# Sequence changes in a minibinder designed against a bacterial nucleoside phosphorylase

The target is a bacterial pyrimidine/purine nucleoside phosphorylase. The site is a surface of β-strands and loops that mixes aromatic, aliphatic and charged side chains.

Target sequence: MTYQSPQEFSAATVACKANLYFDGQVVSHSLTLVNGEKKTLGVVFPGLYRFETNAAEKMEIIAGQCKVKVADQDGWIGFEAGTWFDVPAKSYFEIEVMDGSVEYVCSYIA

Starting binder sequence: DDEEIRRMRRVLEALVAIMERYIRAKRRGEDAAEAERDAEIAYRFFRRLYRRLARRLQRDPGNEALRSLYEYARRKLLEYQAVMGPEDH

Folding the sequences together gives this model.
């Protein structure tokens, strides 16, 4: 089975007000699918950021490239459009964007 | 140029001093409310300076003084992001 990143979501409720983090360097919109599933669609501008998780998350990279370090795992791993990573509940990840921007879909698992 | 890099270093060092004062106060279990406010402000400027360093290094990738300052700032930024608490996304 070949992974493909989400291209679009139909029939979703989208919050008009953006979520702004790190002085606007990370911007997202929250959406709720018809089945009640919650996601965020976001853009990360160049910089280095740390995010903590409550629920486990799946981070799907839609555009751009970044390096990510999840919790205490060794080293930083590169991700680009068409790739994804998981973050455990009650954990954290760090993400670095060197150039351009990264676009993502965050899903909450569990 | 060299004078710009020296200026950025001085600003970076001032911001580090503010952040370290807050970290010390927390470590000692002191009431750190005023130091925390100062640290929150300094942290925002630290992130902006880091981004400026990154852009400058991209334009002058062979500059060792600039690279050294950038690497130092990156290491401290990671430390400070762990201290300053969570952000959602």
């Amino acid at each position: 089975m070949t992974y493909q990143s989400p291209q679009e979501f139909s029939a979703a409720t989208v919050a008009c007000k953006a979520n702004l983090y790190f002085d606007g360097q990370v911007v997202s919109h929250s959406l709720t699918l018809v089945n009640g599933e919650k996601k965020t669609l976001g853009v990360v501008f160049p910089g280095l950021y740390r995010f903590e998780t409550n629920a486990a998350e799946k981070m799907e990279i839609i555009a751009g490239q970044c390096k990510v370090k999840v919790a205490d795992q060794d080293g930083w791993i590169g991700f680009e459009a068409g790739t994804w990573f998981d973050v455990p509940a009650k954990s954290y990840f760090e993400i670095e964007v060197m150039d351009g921007s990264v676009e993502y879909v965050c899903s909450y698992i569990a | 140029d060299d004078e710009e890099i020296r200026r950025m270093r001085r600003v970076l060092e001032a911001l580090v001093a503010i952040m370290e004062r807050y970290i010390r106060a927390k470590r000692r279990g002191e009431d750190a409310a005023e130091a925390e406010r100062d640290a929150e402000i300094a942290y925002r400027f630290f992130r902006r300076l880091y981004r400026r360093l990154a852009r400058r290094l991209q334009r002058d990738p062979g500059n060792e003084a600039l690279r050294s300052l950038y690497e130092y700032a990156r290491r401290k930024l990671l430390e400070y992001q762990a201290v300053m608490g969570p952000e959602d996304h």

The 89-residue helical binder meets the site through helix 2, helix 3 and its C-terminal tail. Each variant is compared with the parent, the best design up to that point. All structures and binding outcomes are predictions, with no experimental measurements behind them.

## 1. R44->Y/L77->M

R44->Y/L77->M is predicted to destabilize the complex. In the parent, R44 on helix 2 rests against target D23, and L77 on helix 3 against target L48. Tyrosine removes a positive charge beside an acid, and methionine is more flexible than leucine. The variant has no reliable docked structure, so neither explanation can be checked.

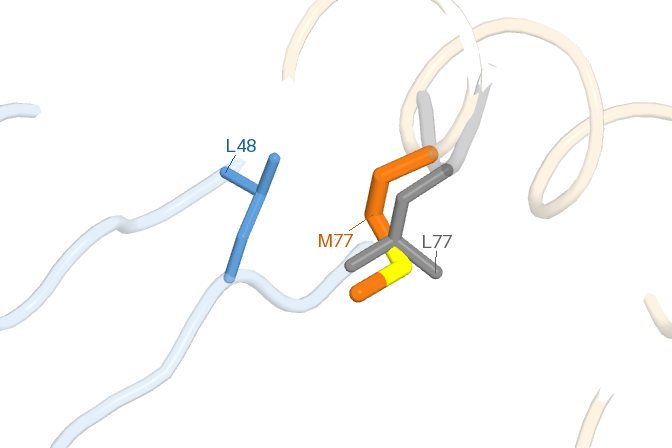
L77->M near target L48, with the old side chain in gray, the new one in orange and target residues in blue. Here and below, any dashes link polar atoms that lie close in one sampled model; only those that persist from model to model count as bonds in the text.

## 2. R51->K/R74->G

The R51->K/R74->G change seems to hurt modelled binding badly. Binder R51 lies against target Q25, and R74 forms a salt bridge with target E96. Lysine keeps the charge at 51, whereas glycine removes the bridge and may loosen helix 3, making it the likelier cause. The binder's placement becomes uncertain.

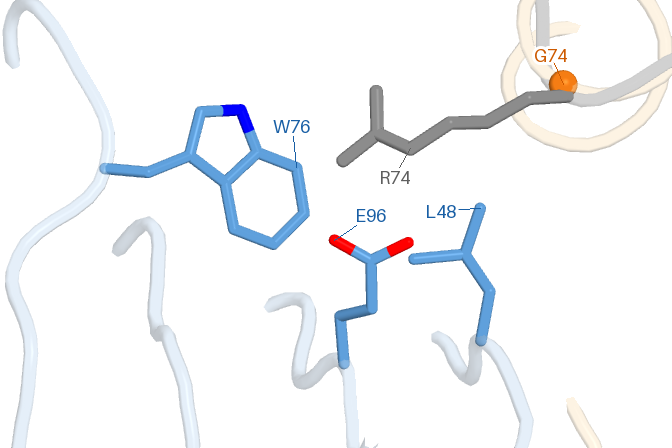
R74->G, overlaid on the parent's pose, with target L48, W76 and E96.

## 3. L53->V/R74->A

In predicted binding, L53->V/R74->A is a step backward from the parent. Binder L53, on helix 2, has no persistent target contact. Alanine suits a helix but cannot pair with target E96, which points toward the lost salt bridge, although valine could also disturb the fold. No dependable pose emerges.

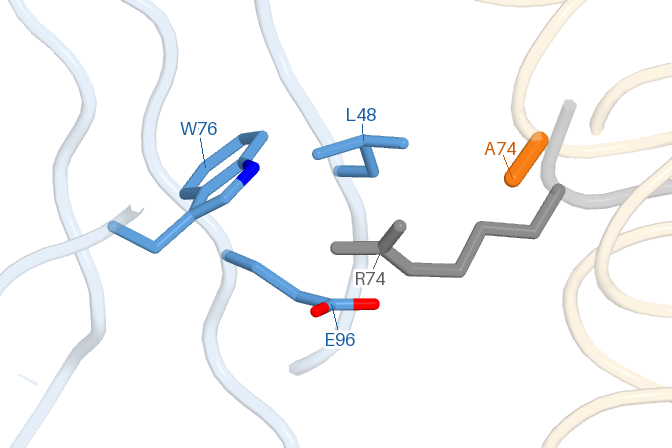
R74->A with target L48, W76 and E96.

## 4. Q58->S/R74->M

The computed verdict on Q58->S/R74->M is greatly reduced binding. Q58, on helix 2, hydrogen-bonds to the backbone of target M98, which serine may be too short to reach. Methionine keeps much of arginine's length but offers no charge to target E96. The docking is unresolved, and either loss could matter.

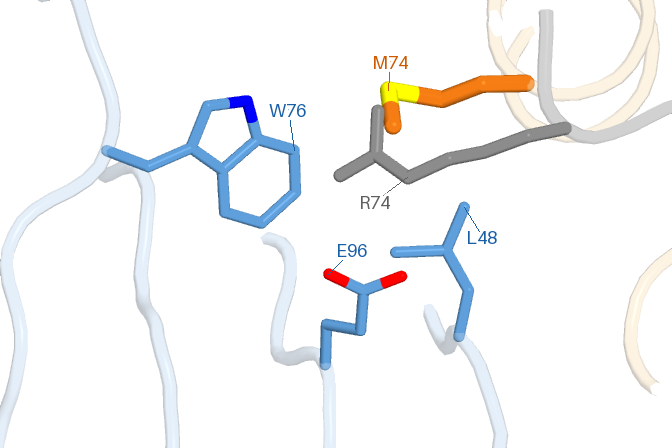
R74->M with target L48, W76 and E96.

## 5. R47->E/L77->F

R47->E/L77->F is expected to destabilize the complex strongly. R47, on helix 2, lies against target F22 and forms a salt bridge with D23, so glutamate would turn attraction into repulsion. Phenylalanine adds bulk beside target L48 but stays hydrophobic. Charge reversal is the more plausible cause, though no trustworthy structure confirms it.

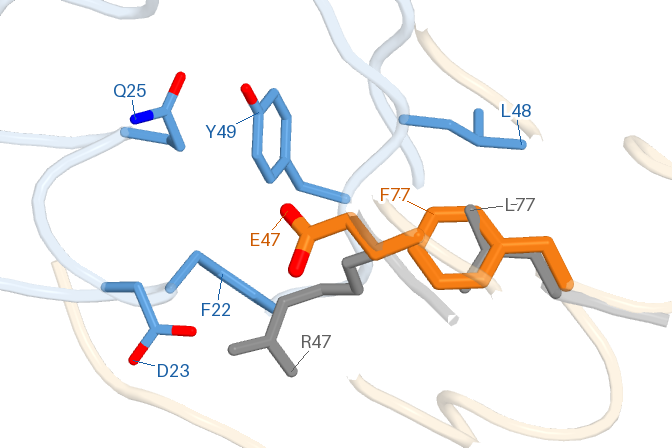
R47->E/L77->F with target F22, D23, Q25, L48 and Y49.

## 6. R47->K/R51->H

The R47->K/R51->H change appears to do considerable harm to predicted binding, and leaves the pose undefined. Lysine keeps the charge near target D23 but lacks arginine's flat, multiply hydrogen-bonding tip. Histidine is shorter and mostly neutral, and may miss target Q25. Positive charge at 47 is evidently insufficient in this pairing.

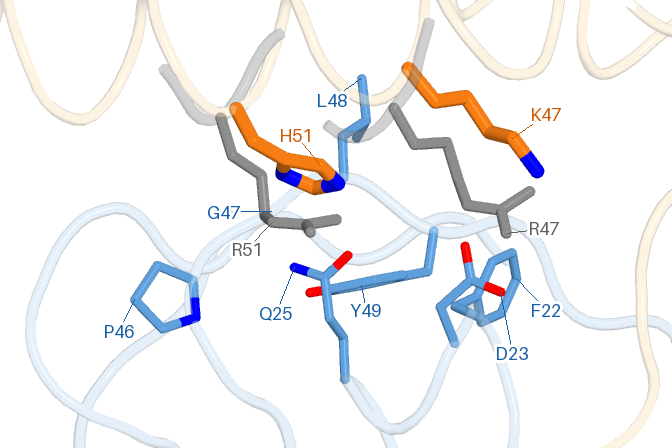
R47->K/R51->H with target F22, D23, Q25 and P46.

## 7. L77->E/H89->Y

In modelled binding, L77->E/H89->Y is a large step backward. The binder's terminal H89 nestles among target F51, F93, Y104 and C106, hydrogen-bonds to E57, and bonds through its backbone to S28 and T40. Tyrosine may be too large there, while glutamate at 77 puts a charge against hydrophobic target L48. No convincing complex is obtained.

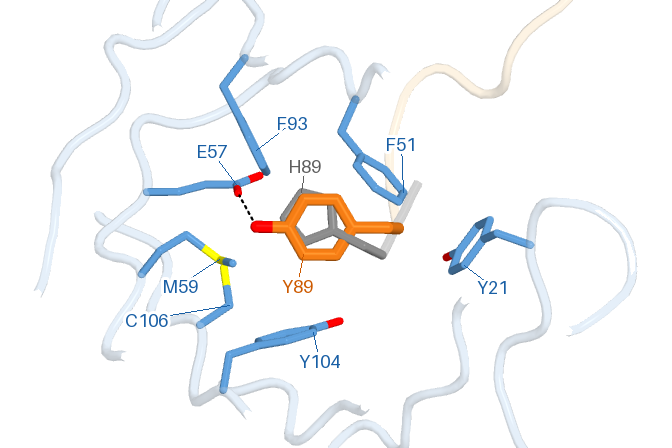
H89->Y with target F51, E57, F93, Y104 and C106.

## 8. L78->K/D88->N

The predicted verdict on L78->K/D88->N is reduced binding. L78, on helix 3, covers target L48 and W76, a nonpolar patch likely to disfavor lysine's charge. In the tail, D88 touches target Y21, and asparagine keeps its size while removing the charge. Without a reliable pose, the effects cannot be separated.

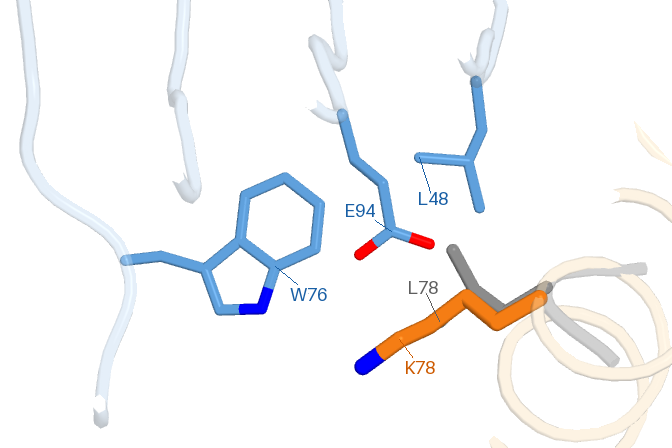
L78->K with target L48, W76 and E94.

## 9. R44->M/Y70->H

R44->M/Y70->H leaves the predicted stability of the complex about unchanged. M44 rests against target D23 as arginine does, but H70, on helix 3, loses tyrosine's hydrogen bond to target E96. The salt bridge from binder R47 to D23 also disappears. These interactions seem dispensable in this setting, and the parent is kept.

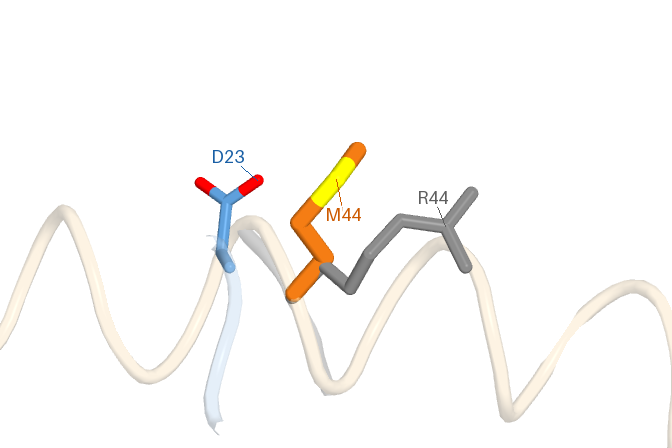
R44->M with target D23.

## 10. Q81->R/A82->Q

The Q81->R/A82->Q change seems to hurt computed binding severely. On helix 3, Q81 hydrogen-bonds to the backbone of target L48 and lies against Y49 and R50, while A82 also touches R50. Both replacements are larger, and arginine brings like charge toward R50. Crowding or repulsion is plausible, but the docking is too uncertain to tell.

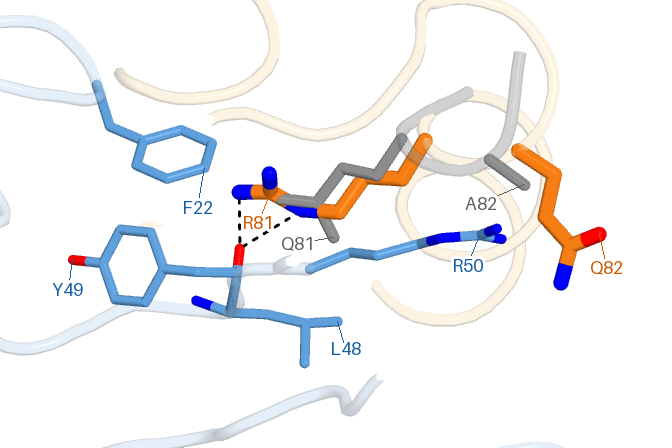
Q81->R/A82->Q with target F22, L48, Y49 and R50.

## 11. R74->Y/H89->D

For predicted binding, R74->Y/H89->D falls far behind the parent and gives no settled pose. Tyrosine cannot replace the salt bridge to target E96. Aspartate at 89 would bring negative charge into an aromatic pocket that already contains target E57. Either change could account for the decline.

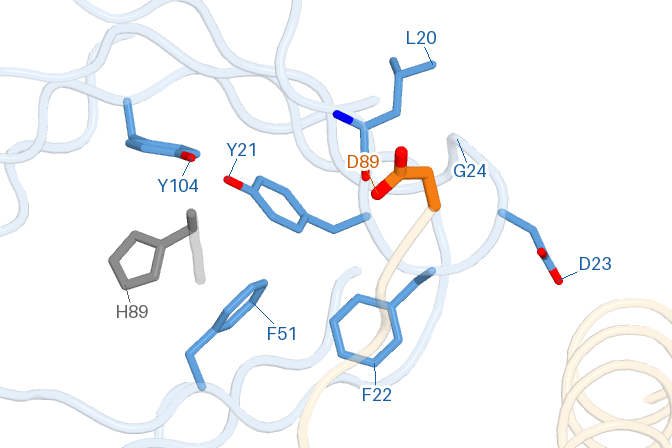
H89->D, overlaid on the parent's pose, with target Y21, F22, F51 and Y104.

## 12. Q58->D/A82->L

The modelled verdict on Q58->D/A82->L is much weaker binding. Aspartate is shorter than glutamine, cannot donate a hydrogen bond to the target M98 backbone, and would lie near target D99. Leucine may crowd target R50 where alanine fits. Both readings are tentative because the binder cannot be placed reliably.

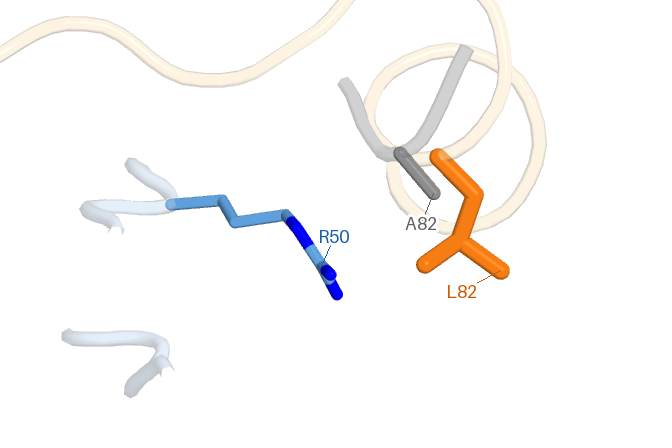
A82->L with target R50.

## 13. Q58->P/E87->V

Q58->P/E87->V is predicted to destabilize the complex markedly. Proline gives up the hydrogen bond to target M98 and may distort the end of helix 2. In the tail, E87 lies against target F22 and F51, which could suit valine chemically. Suspicion therefore falls on proline, though no credible pose is available.

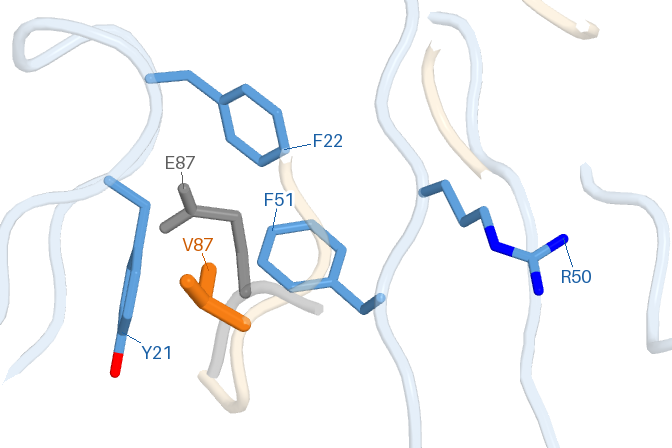
E87->V with target Y21, F22, R50 and F51.

## 14. L77->F/Q81->I

The L77->F/Q81->I change seems to do little to predicted binding, and the parent stays. F77 keeps the contact with target L48. I81 trades glutamine's hydrogen bond for packing across target L48, Y49 and R50. Binder R74 gains contact with W76, while some helix 2 packing on F22, D23 and L48 is lost. Tolerance of F77 here suggests that R47->E drives the decline in variant 5.

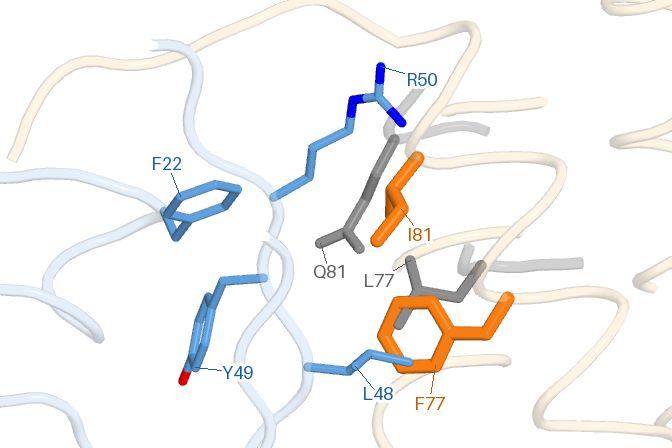
L77->F/Q81->I with target F22, L48, Y49 and R50.

## 15. L78->Y/P86->I

In expected binding, L78->Y/P86->I is a step back from the parent. Tyrosine puts a larger, polar-tipped ring where leucine meets target L48 and W76. Isoleucine removes a backbone constraint in the tail, where P86 touches target E52. The resulting pose is unreliable and does not reveal which matters.

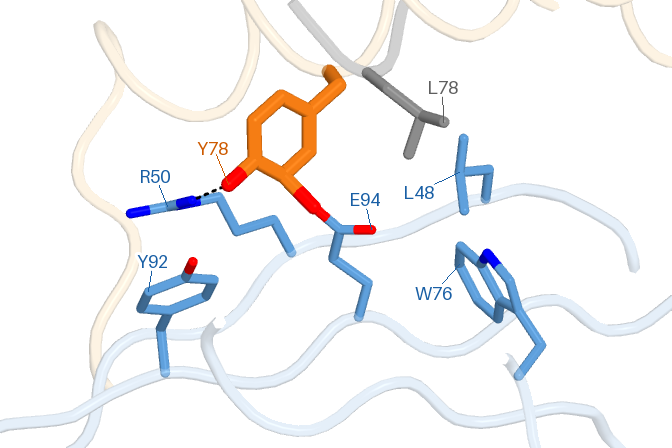
L78->Y with target L48, R50, W76 and E94.

## 16. R44->H/Q58->A

The computed verdict on R44->H/Q58->A is reduced binding, with no well-defined complex. Alanine cannot hydrogen-bond to the target M98 backbone. Histidine may fit beside target D23 less well than a long, flexible chain. Lost charge at 44 is an incomplete explanation, since neutral methionine is tolerated in variant 9.

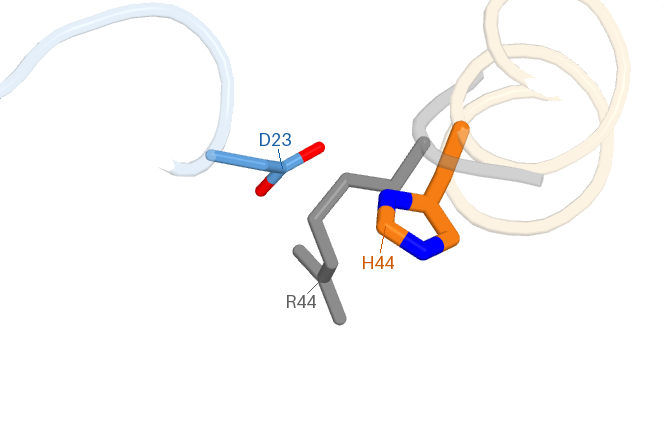
R44->H with target D23.

## 17. A54->S/P86->V

A54->S/P86->V is predicted to stabilize the complex greatly, and becomes the new parent. Where proline only touches target E52, V86 forms a backbone-to-backbone hydrogen bond with it and packs against Y21, F22 and F51. Unlike proline, valine has a backbone NH, and its branched side chain favors strand-like geometry. S54, on helix 2, only grazes target M98, where alanine has no lasting contact.

Elsewhere, binder R47 gains a hydrogen bond to the target F22 backbone, R51 moves from Q25 to P46, Q58 packs against M98, and E87 leaves F22. V86 is the likelier source of the gain, but it is not tested alone. The similar isoleucine fares poorly in variant 15, perhaps because of the accompanying L78->Y.

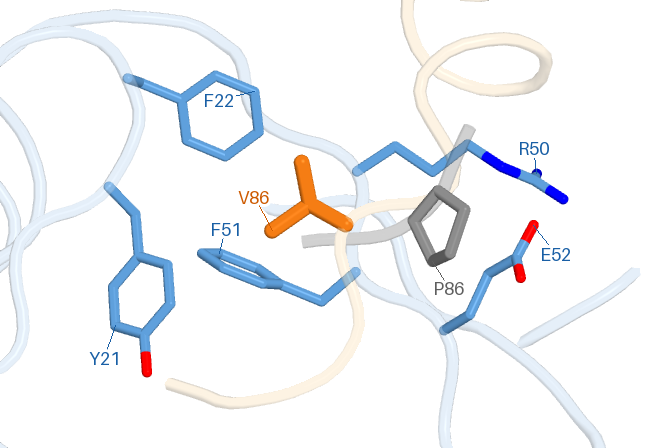
P86->V with target Y21, F22, R50, F51 and E52.

## 18. R56->L/D88->I

The R56->L/D88->I change seems to hurt modelled binding greatly relative to the new parent, and is not kept. I88 exchanges aspartate's packing on target Y21 for glancing contacts with Y21, F51, E52 and N54. Binder R47 and Q81 lose interactions with target F22, and R51 slips from P46 toward Q25 and G47. Neither residue at 56, on helix 2, engages the target steadily, so any effect of that change is probably indirect.

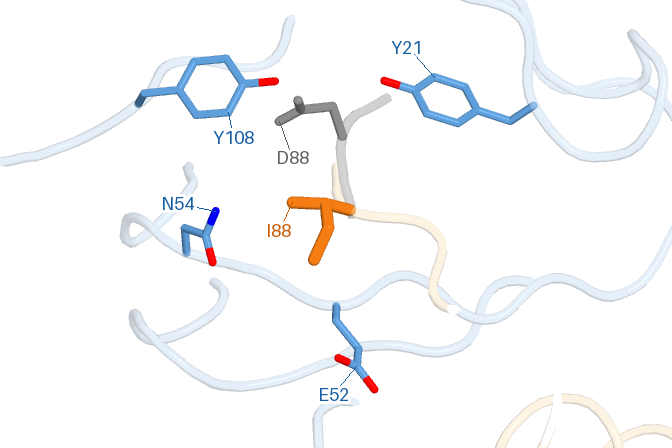
D88->I with target Y21, E52, N54 and Y108.

## 19. Y70->K/D88->I

In predicted binding, Y70->K/D88->I is an improvement over the parent, and both changes are kept. Y70 only brushes target E96, whereas K70 forms a salt bridge with it. I88 leaves target Y21 to pack against F51 and F93, and adds backbone pairing with E52. Binder E87 no longer sits near like-charged E52, although its hydrogen bond to N54 and that of H89 to S28 are lost. The contrast with variant 18 suggests that the effect of D88->I depends on the accompanying change.

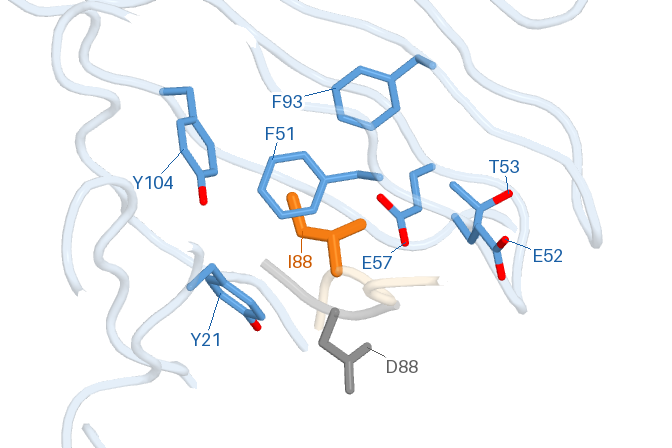
D88->I with target Y21, F51, E52, F93 and Y104.

## Resulting design

Variant 19 is the best design overall. It carries A54->S/Y70->K/P86->V/D88->I, has a confidently modelled interface, and is predicted to bind far better than the starting design.

Final binder sequence: DDEEIRRMRRVLEALVAIMERYIRAKRRGEDAAEAERDAEIAYRFFRRLYRRLSRRLQRDPGNEALRSLKEYARRKLLEYQAVMGVEIH

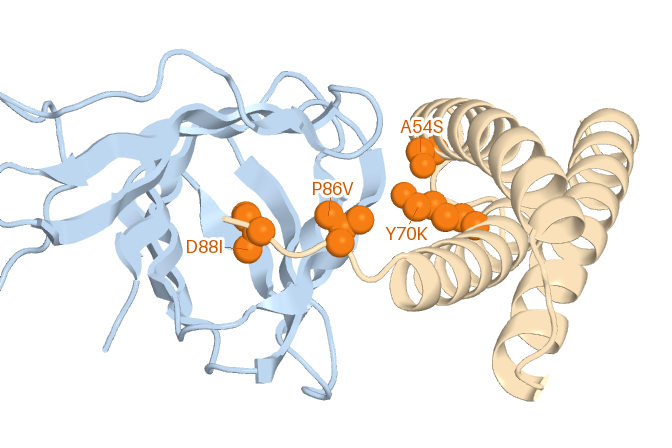
The final complex, with the target in pale blue, the binder in pale orange and side chains that differ from the start as orange spheres.

## What the predictions favor at this site

Because the changes come in pairs, preferences at single positions are inferences. The predictions favor a binder tail that pairs its backbone with target E52 and presents branched hydrophobic side chains, V86 and I88, to target Y21, F22, F51 and F93. Histidine remains the choice at 89, although its contacts shift to backbone hydrogen bonds with target Y21 and Y108.

The target's acids favor long, positive partners: binder R47 for D23, and R74 and K70 for E96, which binder Y50 also hydrogen-bonds. Every variant replacing R47, R51, Q58 or R74 ranks lower, with R51 and Q58 ultimately engaging the target loop at M98. The patch around target L48 and W76 favors leucine at 78 and leucine or phenylalanine at 77. Position 81 accepts glutamine or, alongside F77, isoleucine, while 82 is best left small beside target R50.

The predictions argue against acids at 47, 58 or 89, charges at 77 or 78, added bulk or positive charge near target R50, and proline at 86, where the backbone can otherwise pair with the target strand.